A tryptophan on one strand of the target, a phosphatase from Pseudomonadota (possibly a single domain of it), is the landmark of this site, flanked by phenylalanines and other hydrophobic residues. Its partner is a 78-residue minibinder. All structures and binding outcomes here are computed, and none is measured.

Target sequence: MLYIVDTSSGRDTDPESDDFGKEGPGDGSVWTLDPATDRLTCLFQSENPQAGNKFDNIIVSPRGGVLLCEDGGGVEDTFGTGERLMGPTPAGETYLFAKSNVQLSATDIRQAGKSAEFVKDGDYRDTEWVGATFDPSGRWLFVNLQTLGITFAITGPWERGLL

Starting binder: QFRIIIQSFPPGEPINVVMLDSNGEIIARAEVVFDEDDDDEVEEVDFDEDFEPYDEDDEDMSDEMREAIEELKELLRQ

Predicted complex (target, then binder):
Amino acid sequence: MLYIVDTSSGRDTDPESDDFGKEGPGDGSVWTLDPATDRLTCLFQSENPQAGNKFDNIIVSPRGGVLLCEDGGGVEDTFGTGERLMGPTPAGETYLFAKSNVQLSATDIRQAGKSAEFVKDGDYRDTEWVGATFDPSGRWLFVNLQTLGITFAITGPWERGLL
Amino acid sequence: QFRIIIQSFPPGEPINVVMLDSNGEIIARAEVVFDEDDDDEVEEVDFDEDFEPYDEDDEDMSDEMREAIEELKELLRQ
Repeated sequence: MLYIVDTSSGRDTDPESDDFGKEGPGDGSVWTLDPATDRLTCLFQSENPQAGNKFDNIIVSPRGGVLLCEDGGGVEDTFGTGERLMGPTPAGETYLFAKSNVQLSATDIRQAGKSAEFVKDGDYRDTEWVGATFDPSGRWLFVNLQTLGITFAITGPWERGLL
Repeated sequence: QFRIIIQSFPPGEPINVVMLDSNGEIIARAEVVFDEDDDDEVEEVDFDEDFEPYDEDDEDMSDEMREAIEELKELLRQ
């Protein structure tokens, strides 16, 4: 099974966009292609930026779960602005797996005990997630915030979730 | 302020989040457990509240987190 990401397909659902309501470019979609049958199936079509905005990378877990990386410049929601790691639900919607909401001040850096030479103050909310991958055993998910040089290693009860 | 949001795990089992620097060294860790009574199924992991600086000698670290970190260290040796 091949997974295909189209970062801008479908209708533009942003009412402030000049392309609002027009067929592509849109908010993005995810497809599967079964090479045995040549069947192309739409796994997910974004209806609005909150549901998913310009997925540019996809990873499949060893359990068949799908994780999608946004590169749309950050979407404002109840958790603030920031790029998201998201996945499709079985019902054809999306869920939020992770979101970065990082803003650093000189005070934050001093309180964390770090020098300004290692971490610059600034707004990092538009930093993209890069290099998402599972280790060969499938127990550890590695994700990176590119600009900060920080890697998160995440493990948990994957078999009970969607990844 | 530094935050990460983690969603879509069933309640009752911990999620271990480990922060690595650019050299691959473990600098902080967090253990996240979803509350059974929480309908949101969303946990916000805040650097100042949820991440603890990593200390191999930390007596308050759970056995589950310690085992997870040892597994991670072995993986990183590869």

The binder's first strand pairs with the target backbone around Phe97 to Asn101, and its second around Thr151 to Thr155. Its helix lies against the landmark, Trp140. Residues numbered up to 78 below belong to the binder, and higher numbers to the target. Each candidate is built from and compared with the incumbent, the best design so far.

## Candidate 1: N16F, M19I

Applied to the starting design, N16F and M19I are predicted to favor binding. Both lie in the second strand and keep their partners: Phe16 touches and pairs with target Thr155, while Ile19 meets Ile150 and Phe152. The contacts alone do not explain the gain, though an aromatic ring may cover more surface and a beta-branched residue suits a strand. Both edits pass to the new incumbent.

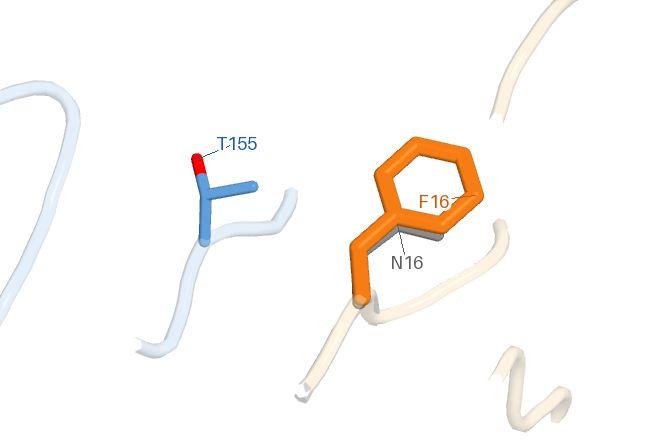
N16F beside Thr155, with the old side chain in gray, the new one in orange and the target in blue. Dashes in these pictures mark polar contacts in a single prediction; the text follows the consensus of the predictions, so the two can differ.

## Candidate 2: E13K, D40N

Carrying E13K and D40N, the modelled complex appears about as stable as the incumbent's. In a binder loop, Glu13 forms a salt bridge with target Arg160; Lys13 loses it but still touches Pro157. Position 40 makes no lasting contact either way. The bridge seems dispensable, perhaps because water competes for its charges. The incumbent stays.

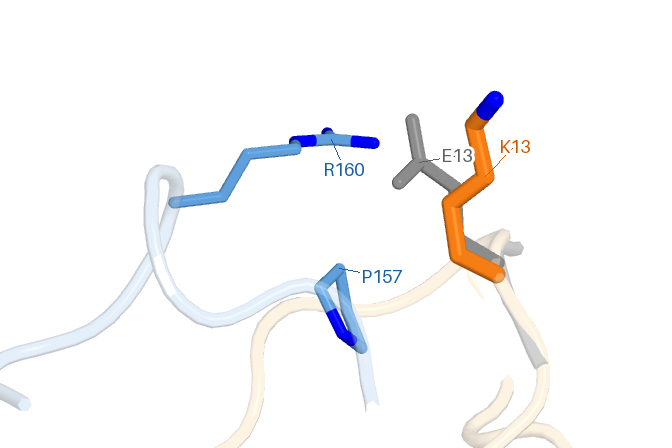
E13K with target Pro157 and Arg160.

## Candidate 3: R3H, I5M, L20V

Incorporating R3H, I5M and L20V is expected to leave affinity roughly unchanged. In the first strand, His3 trades backbone pairing with target Asn101 for another hydrogen bond to it. Met5 still touches Phe79 and Lys99 but loses its backbone bond. Val20 keeps pairing with Thr151, with less side-chain contact. These losses seem tolerable together, but no edit is kept.

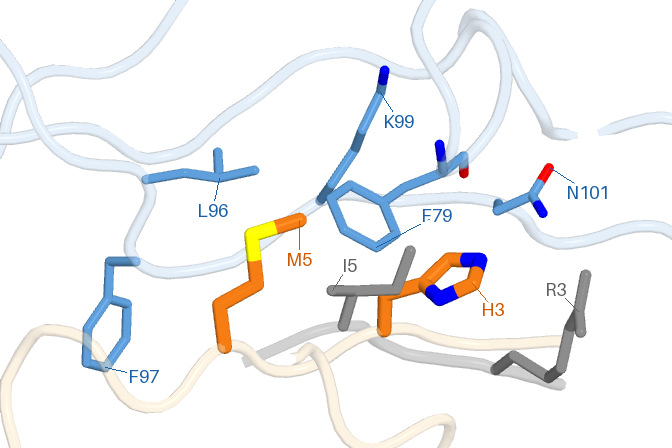
I5M and R3H near target Phe79, Lys99 and Asn101, with the old binder laid onto the new pose.

## Candidate 4: V17Q, E71D, L72K

The V17Q, E71D, L72K variant is predicted to bind far worse, and no reliable bound arrangement emerges. In the incumbent, strand residue Val17 touches target Ile154, while in the helix Glu71 forms a salt bridge with Arg139 and Leu72 nestles against Trp140, Phe142 and Ala153. Placing a charge in that hydrophobic patch is a plausible cause, though the polar Gln17 and shorter Asp71 may contribute. The incumbent stands.

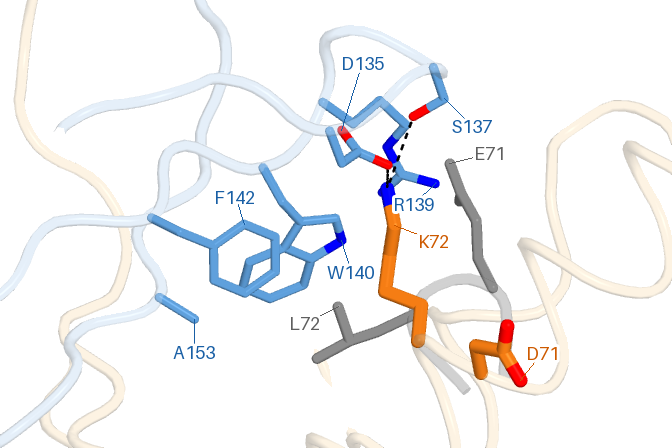
L72K and E71D near target Arg139, Trp140, Phe142 and Ala153.

## Candidate 5: Q1G, I6L, S22E

Made together, Q1G, I6L and S22E favor binding in the prediction. Gly1 preserves the hydrogen bonds to target Gln103 and Asp108, which need only its backbone. Leu6, in the first strand, grazes Ala98 and Ile154 as well as Phe97. Loop residue Glu22 retains the backbone bond to Gly149 and adds a salt bridge with Lys114. That charge pairing may help, but its share cannot be separated. All three edits carry forward.

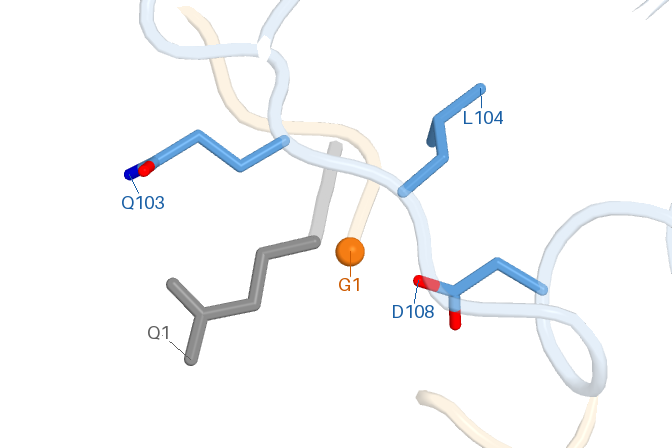
Q1G with target Gln103, Leu104 and Asp108.

## Candidate 6: F16Q, V18Y, A68Y

With F16Q, V18Y and A68Y, the computed complex appears less stable than the incumbent's. Gln16 and Tyr18 keep their strand contacts, and helix residue Tyr68 reaches target Thr155 as well as Trp140. Extra contact need not mean better fit: two tyrosines may crowd Trp140 where valine and alanine sat, and removing the ring at 16 may also cost. The edits are dropped.

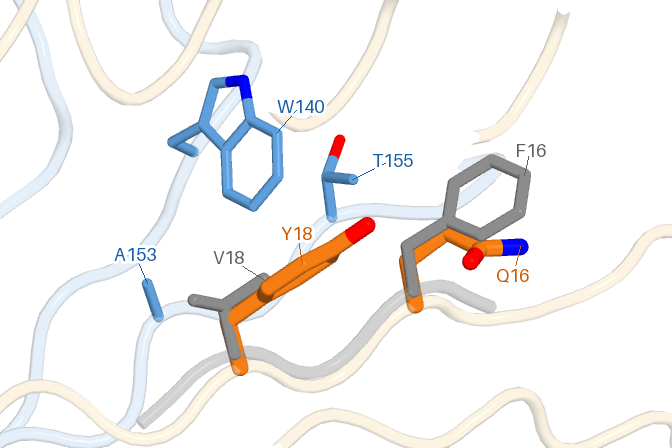
V18Y and F16Q with target Trp140, Ala153 and Thr155.

## Candidate 7: R3S, A68G, L72F

Introducing R3S, A68G and L72F is predicted to reduce affinity. Ser3 still pairs with target Asn101 and adds a hydrogen bond to it. The helix, however, loses much of its hold: Gly68 only brushes Trp140, Phe72 retains just Phe142, and binder Leu75 leaves both aromatic residues. Glycine's poor helix propensity and phenylalanine's rigid shape could both be involved. The incumbent remains.

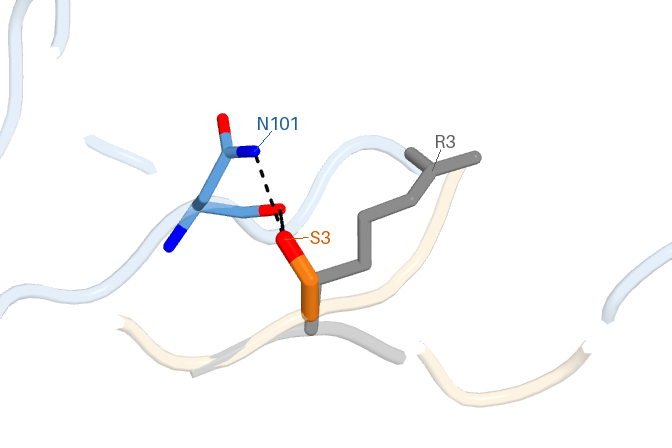
R3S beside target Asn101.

## Candidate 8: I27L, D39R

The I27L, D39R variant is expected to bind about as well as the incumbent. In the third strand, Ile27 touches target Ala112, whereas Leu27 touches Lys114. Loop position 39 stays clear of the target with either charge. One peripheral contact seems to substitute for another, and neither edit is adopted.

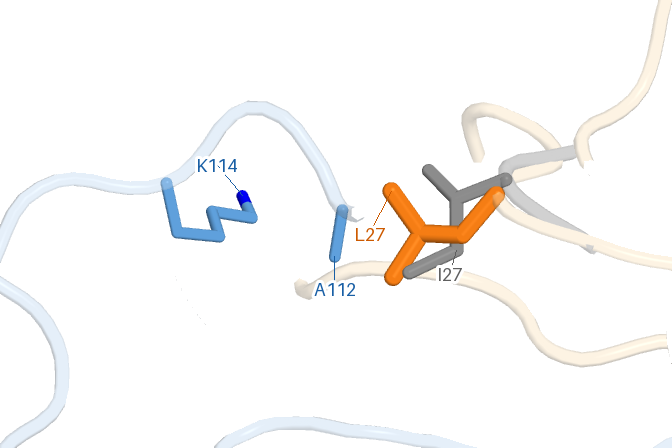
I27L with target Ala112 and Lys114.

## Candidate 9: F16N, I19M, E22S

Applied to the incumbent, F16N, I19M and E22S are predicted to disfavor binding. All three restore starting residues. Asn16 and Met19 keep the same target partners, while Ser22 holds Gly149 but gives up the salt bridge with Lys114. This supports the earlier choices as a group without showing which matters most. The incumbent is unchanged.

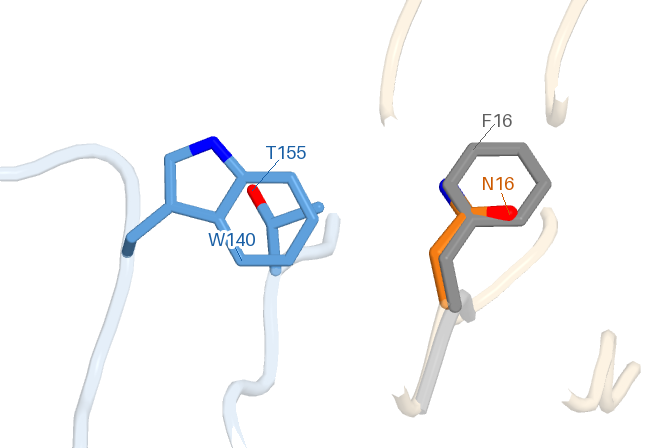
F16N with target Trp140 and Thr155.

## Candidate 10: V18P, E22D, E44V

Carrying V18P, E22D and E44V, the predicted complex appears far less stable than the incumbent's. The binder shifts on the target. Pro18 still touches Trp140 and bonds to Ala153, but proline has no amide hydrogen and tends to distort strands. Asp22 keeps the Lys114 bridge yet loses the backbone bond to Gly149, and Val44, in the fourth strand, loses glutamate's hydrogen bond to Asn101. Disturbed strand pairing is a reasonable inference. Nothing is retained.

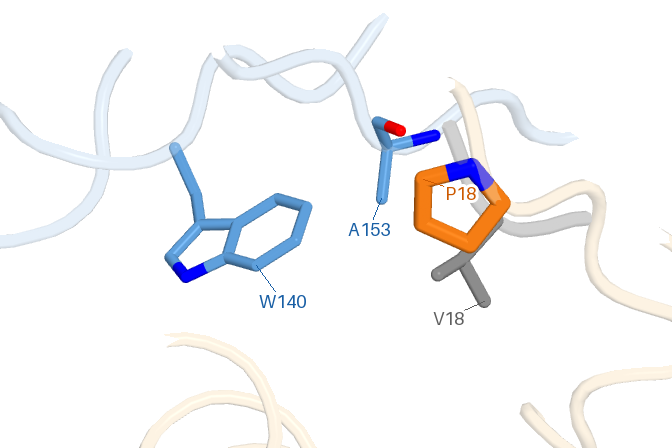
V18P with target Trp140 and Ala153.

## Candidate 11: L6E, L20M

Incorporating L6E and L20M is expected to lower affinity. Met20 reproduces leucine's contacts with target Phe142 and Thr151. Glu6 loses the light contacts with Phe97, Ala98 and Ile154, and the binder's N-terminus rearranges, releasing Gln103 and Asp108. A charge beside those nonpolar residues is the likelier culprit, though it is not tested alone. The incumbent holds.

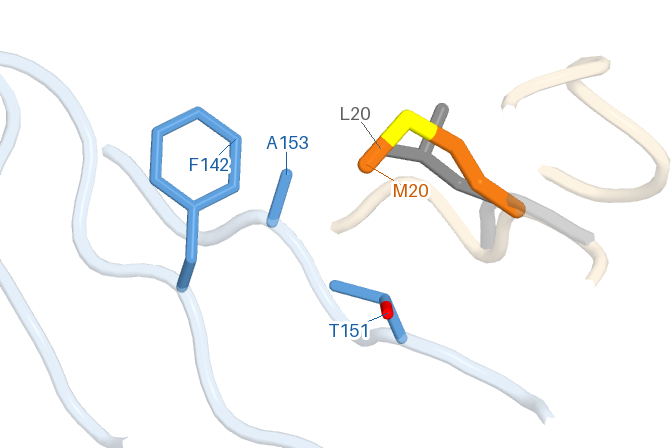
L20M with target Phe142, Thr151 and Ala153.

## Candidate 12: R3K, E49D

The R3K, E49D variant is predicted to bind about as well as the incumbent. Lys3 pairs with and lies against target Asn101 just as arginine does, and loop position 49 remains away from the interface. Both edits conserve charge and contacts, which fits the result. Neither is carried forward.

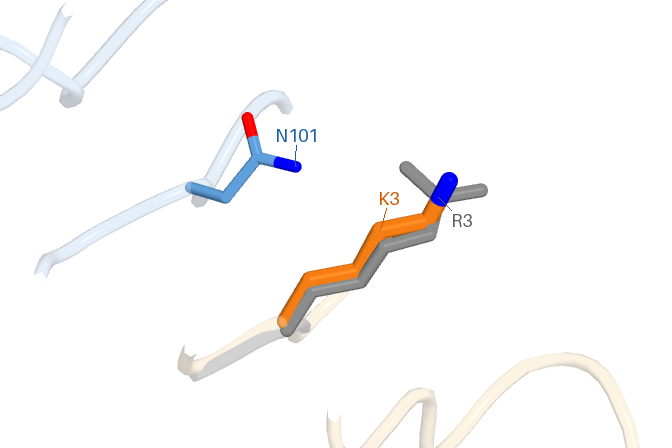
R3K beside target Asn101.

## Candidate 13: I15M, L20D

Together, I15M and L20D are predicted to disfavor binding strongly, leaving no dependable model of the complex. Both lie in the second strand, where Ile15 only skims target residues 154 to 157, but Leu20 rests against Phe142 and Thr151. Valine and methionine at 20 preserve the backbone pairing. Aspartate probably suffers because it is charged and a poor strand former, although Met15 cannot be cleared. The incumbent stays.

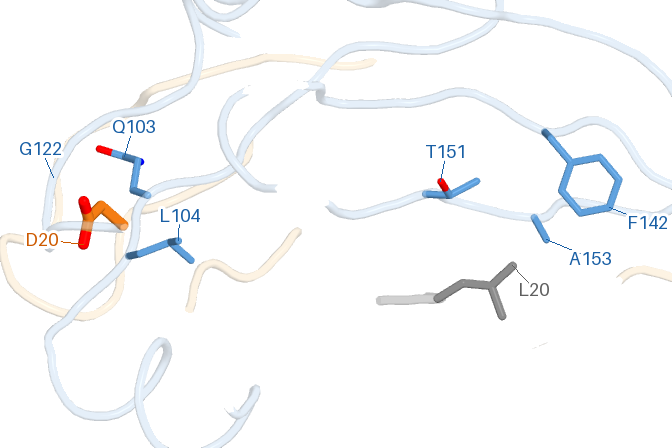
L20D near target Phe142, Thr151 and Ala153, with the variant laid onto the earlier design's pose.

## Candidate 14: A68Q, L75H

With A68Q and L75H, the modelled complex appears less stable than the incumbent's. Gln68 still touches target Trp140, but His75 keeps only Asp135, losing leucine's contacts with Trp140 and Phe142. Both edits make this helix face more polar, which probably suits the aromatic patch poorly. They are discarded.

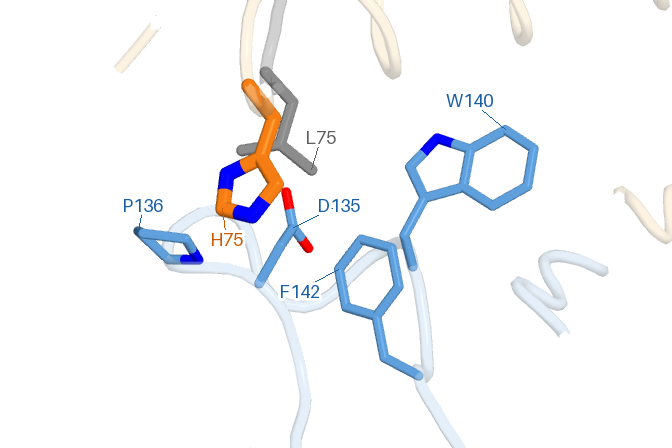
L75H with target Asp135, Trp140 and Phe142.

## Candidate 15: G24N, A28Y, D39R

Incorporating G24N, A28Y and D39R is predicted to boost affinity. In the third strand, Tyr28 reaches target Ala112, which alanine does not. Loop residues Asn24 and Arg39 make no lasting contact, and binder Leu75 and Leu76 slip away from Phe142. The ring is the most plausible contributor, since D39R already appears in a neutral candidate, but it is not isolated. All three edits enter the new incumbent.

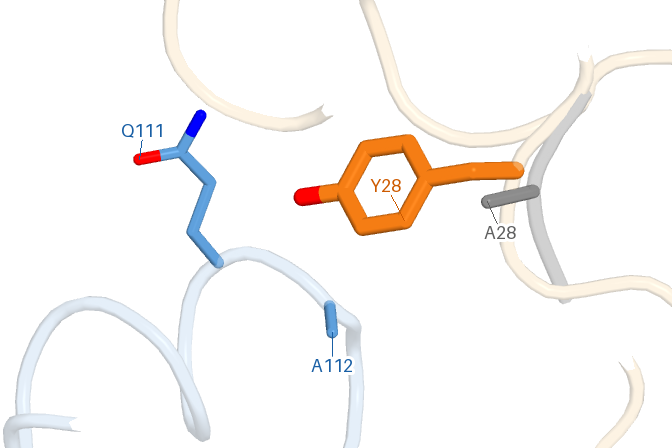
A28Y with target Gln111 and Ala112.

## Candidate 16: R3Y, I19Y, D48Y

The R3Y, I19Y, D48Y variant is predicted to bind worse than the incumbent. Tyr3 stays with target Asn101 but loses the hydrogen bond arginine now makes to Gln103. Loop residue Tyr48 removes a like-charge approach to Asp108, but also a backbone hydrogen bond to Gln111. Tyr19 keeps Ile150 and Phe152, while nearby binder Asp21 and Glu22 release Lys114 and Gly149, perhaps displaced by its bulk. The incumbent stands.

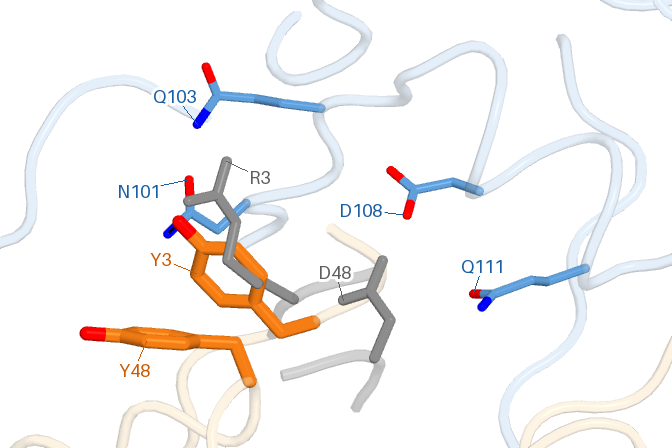
R3Y and D48Y with target Asn101, Gln103, Asp108 and Gln111.

## Candidate 17: R3S, I4L

Applied to the incumbent, R3S and I4L are expected to disfavor binding. Ser3 still bonds to target Asn101 but cannot reach Gln103. Leu4 keeps Phe152 and exchanges Ala98 for Trp129, while binder Phe2 leaves Ala112 and Ile150. Either edit may unsettle the start of this strand, and neither is kept.

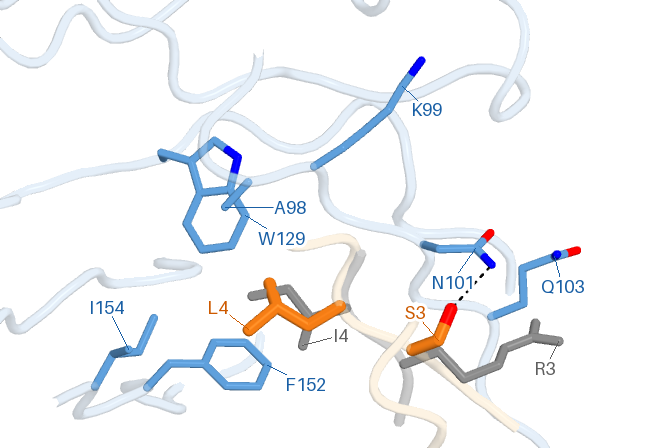
I4L and R3S near target Ala98, Asn101, Gln103, Trp129 and Phe152.

## What the target wants

The best design is candidate 15, carrying Q1G, I6L, N16F, M19I, S22E, G24N, A28Y and D39R. It is predicted to bind far better than the start, with a confidently modelled interface.

Final binder: GFRIILQSFPPGEPIFVVILDENNEIIYRAEVVFDEDDRDEVEEVDFDEDFEPYDEDDEDMSDEMREAIEELKELLRQ

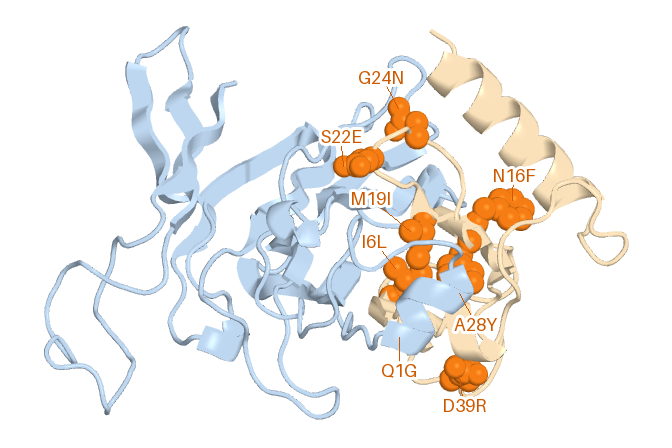
The final complex, with the target in pale blue, the binder in pale orange and side chains that differ from the start as orange spheres.

The predictions favor backbone pairing on both strands, through binder positions 3, 5 and 7 and positions 16, 18 and 20. Hydrophobic side chains support this frame: Ile4 and Ile19 against target Phe152, Leu6 nearby, Phe16 at Thr155, Val17 at Ile154, and Leu20 at Phe142. Around target Trp140, they favor compact Val18, small Ala68, and leucines at 72 and 75.

At the rim, the models favor Tyr28 against target Ala112 and acidic residues near Lys114, whose final salt bridge is with binder Asp21 while Glu22 bonds to Gly149. Arginine, lysine and histidine all appear acceptable at position 3, and the charges at 13 and 39 seem to matter little.

Because the edits come in groups, these preferences remain inferences. The predictions argue against charges at binder positions 6, 20 and 72, proline in the pairing strand, and bulky or polar replacements facing target Trp140.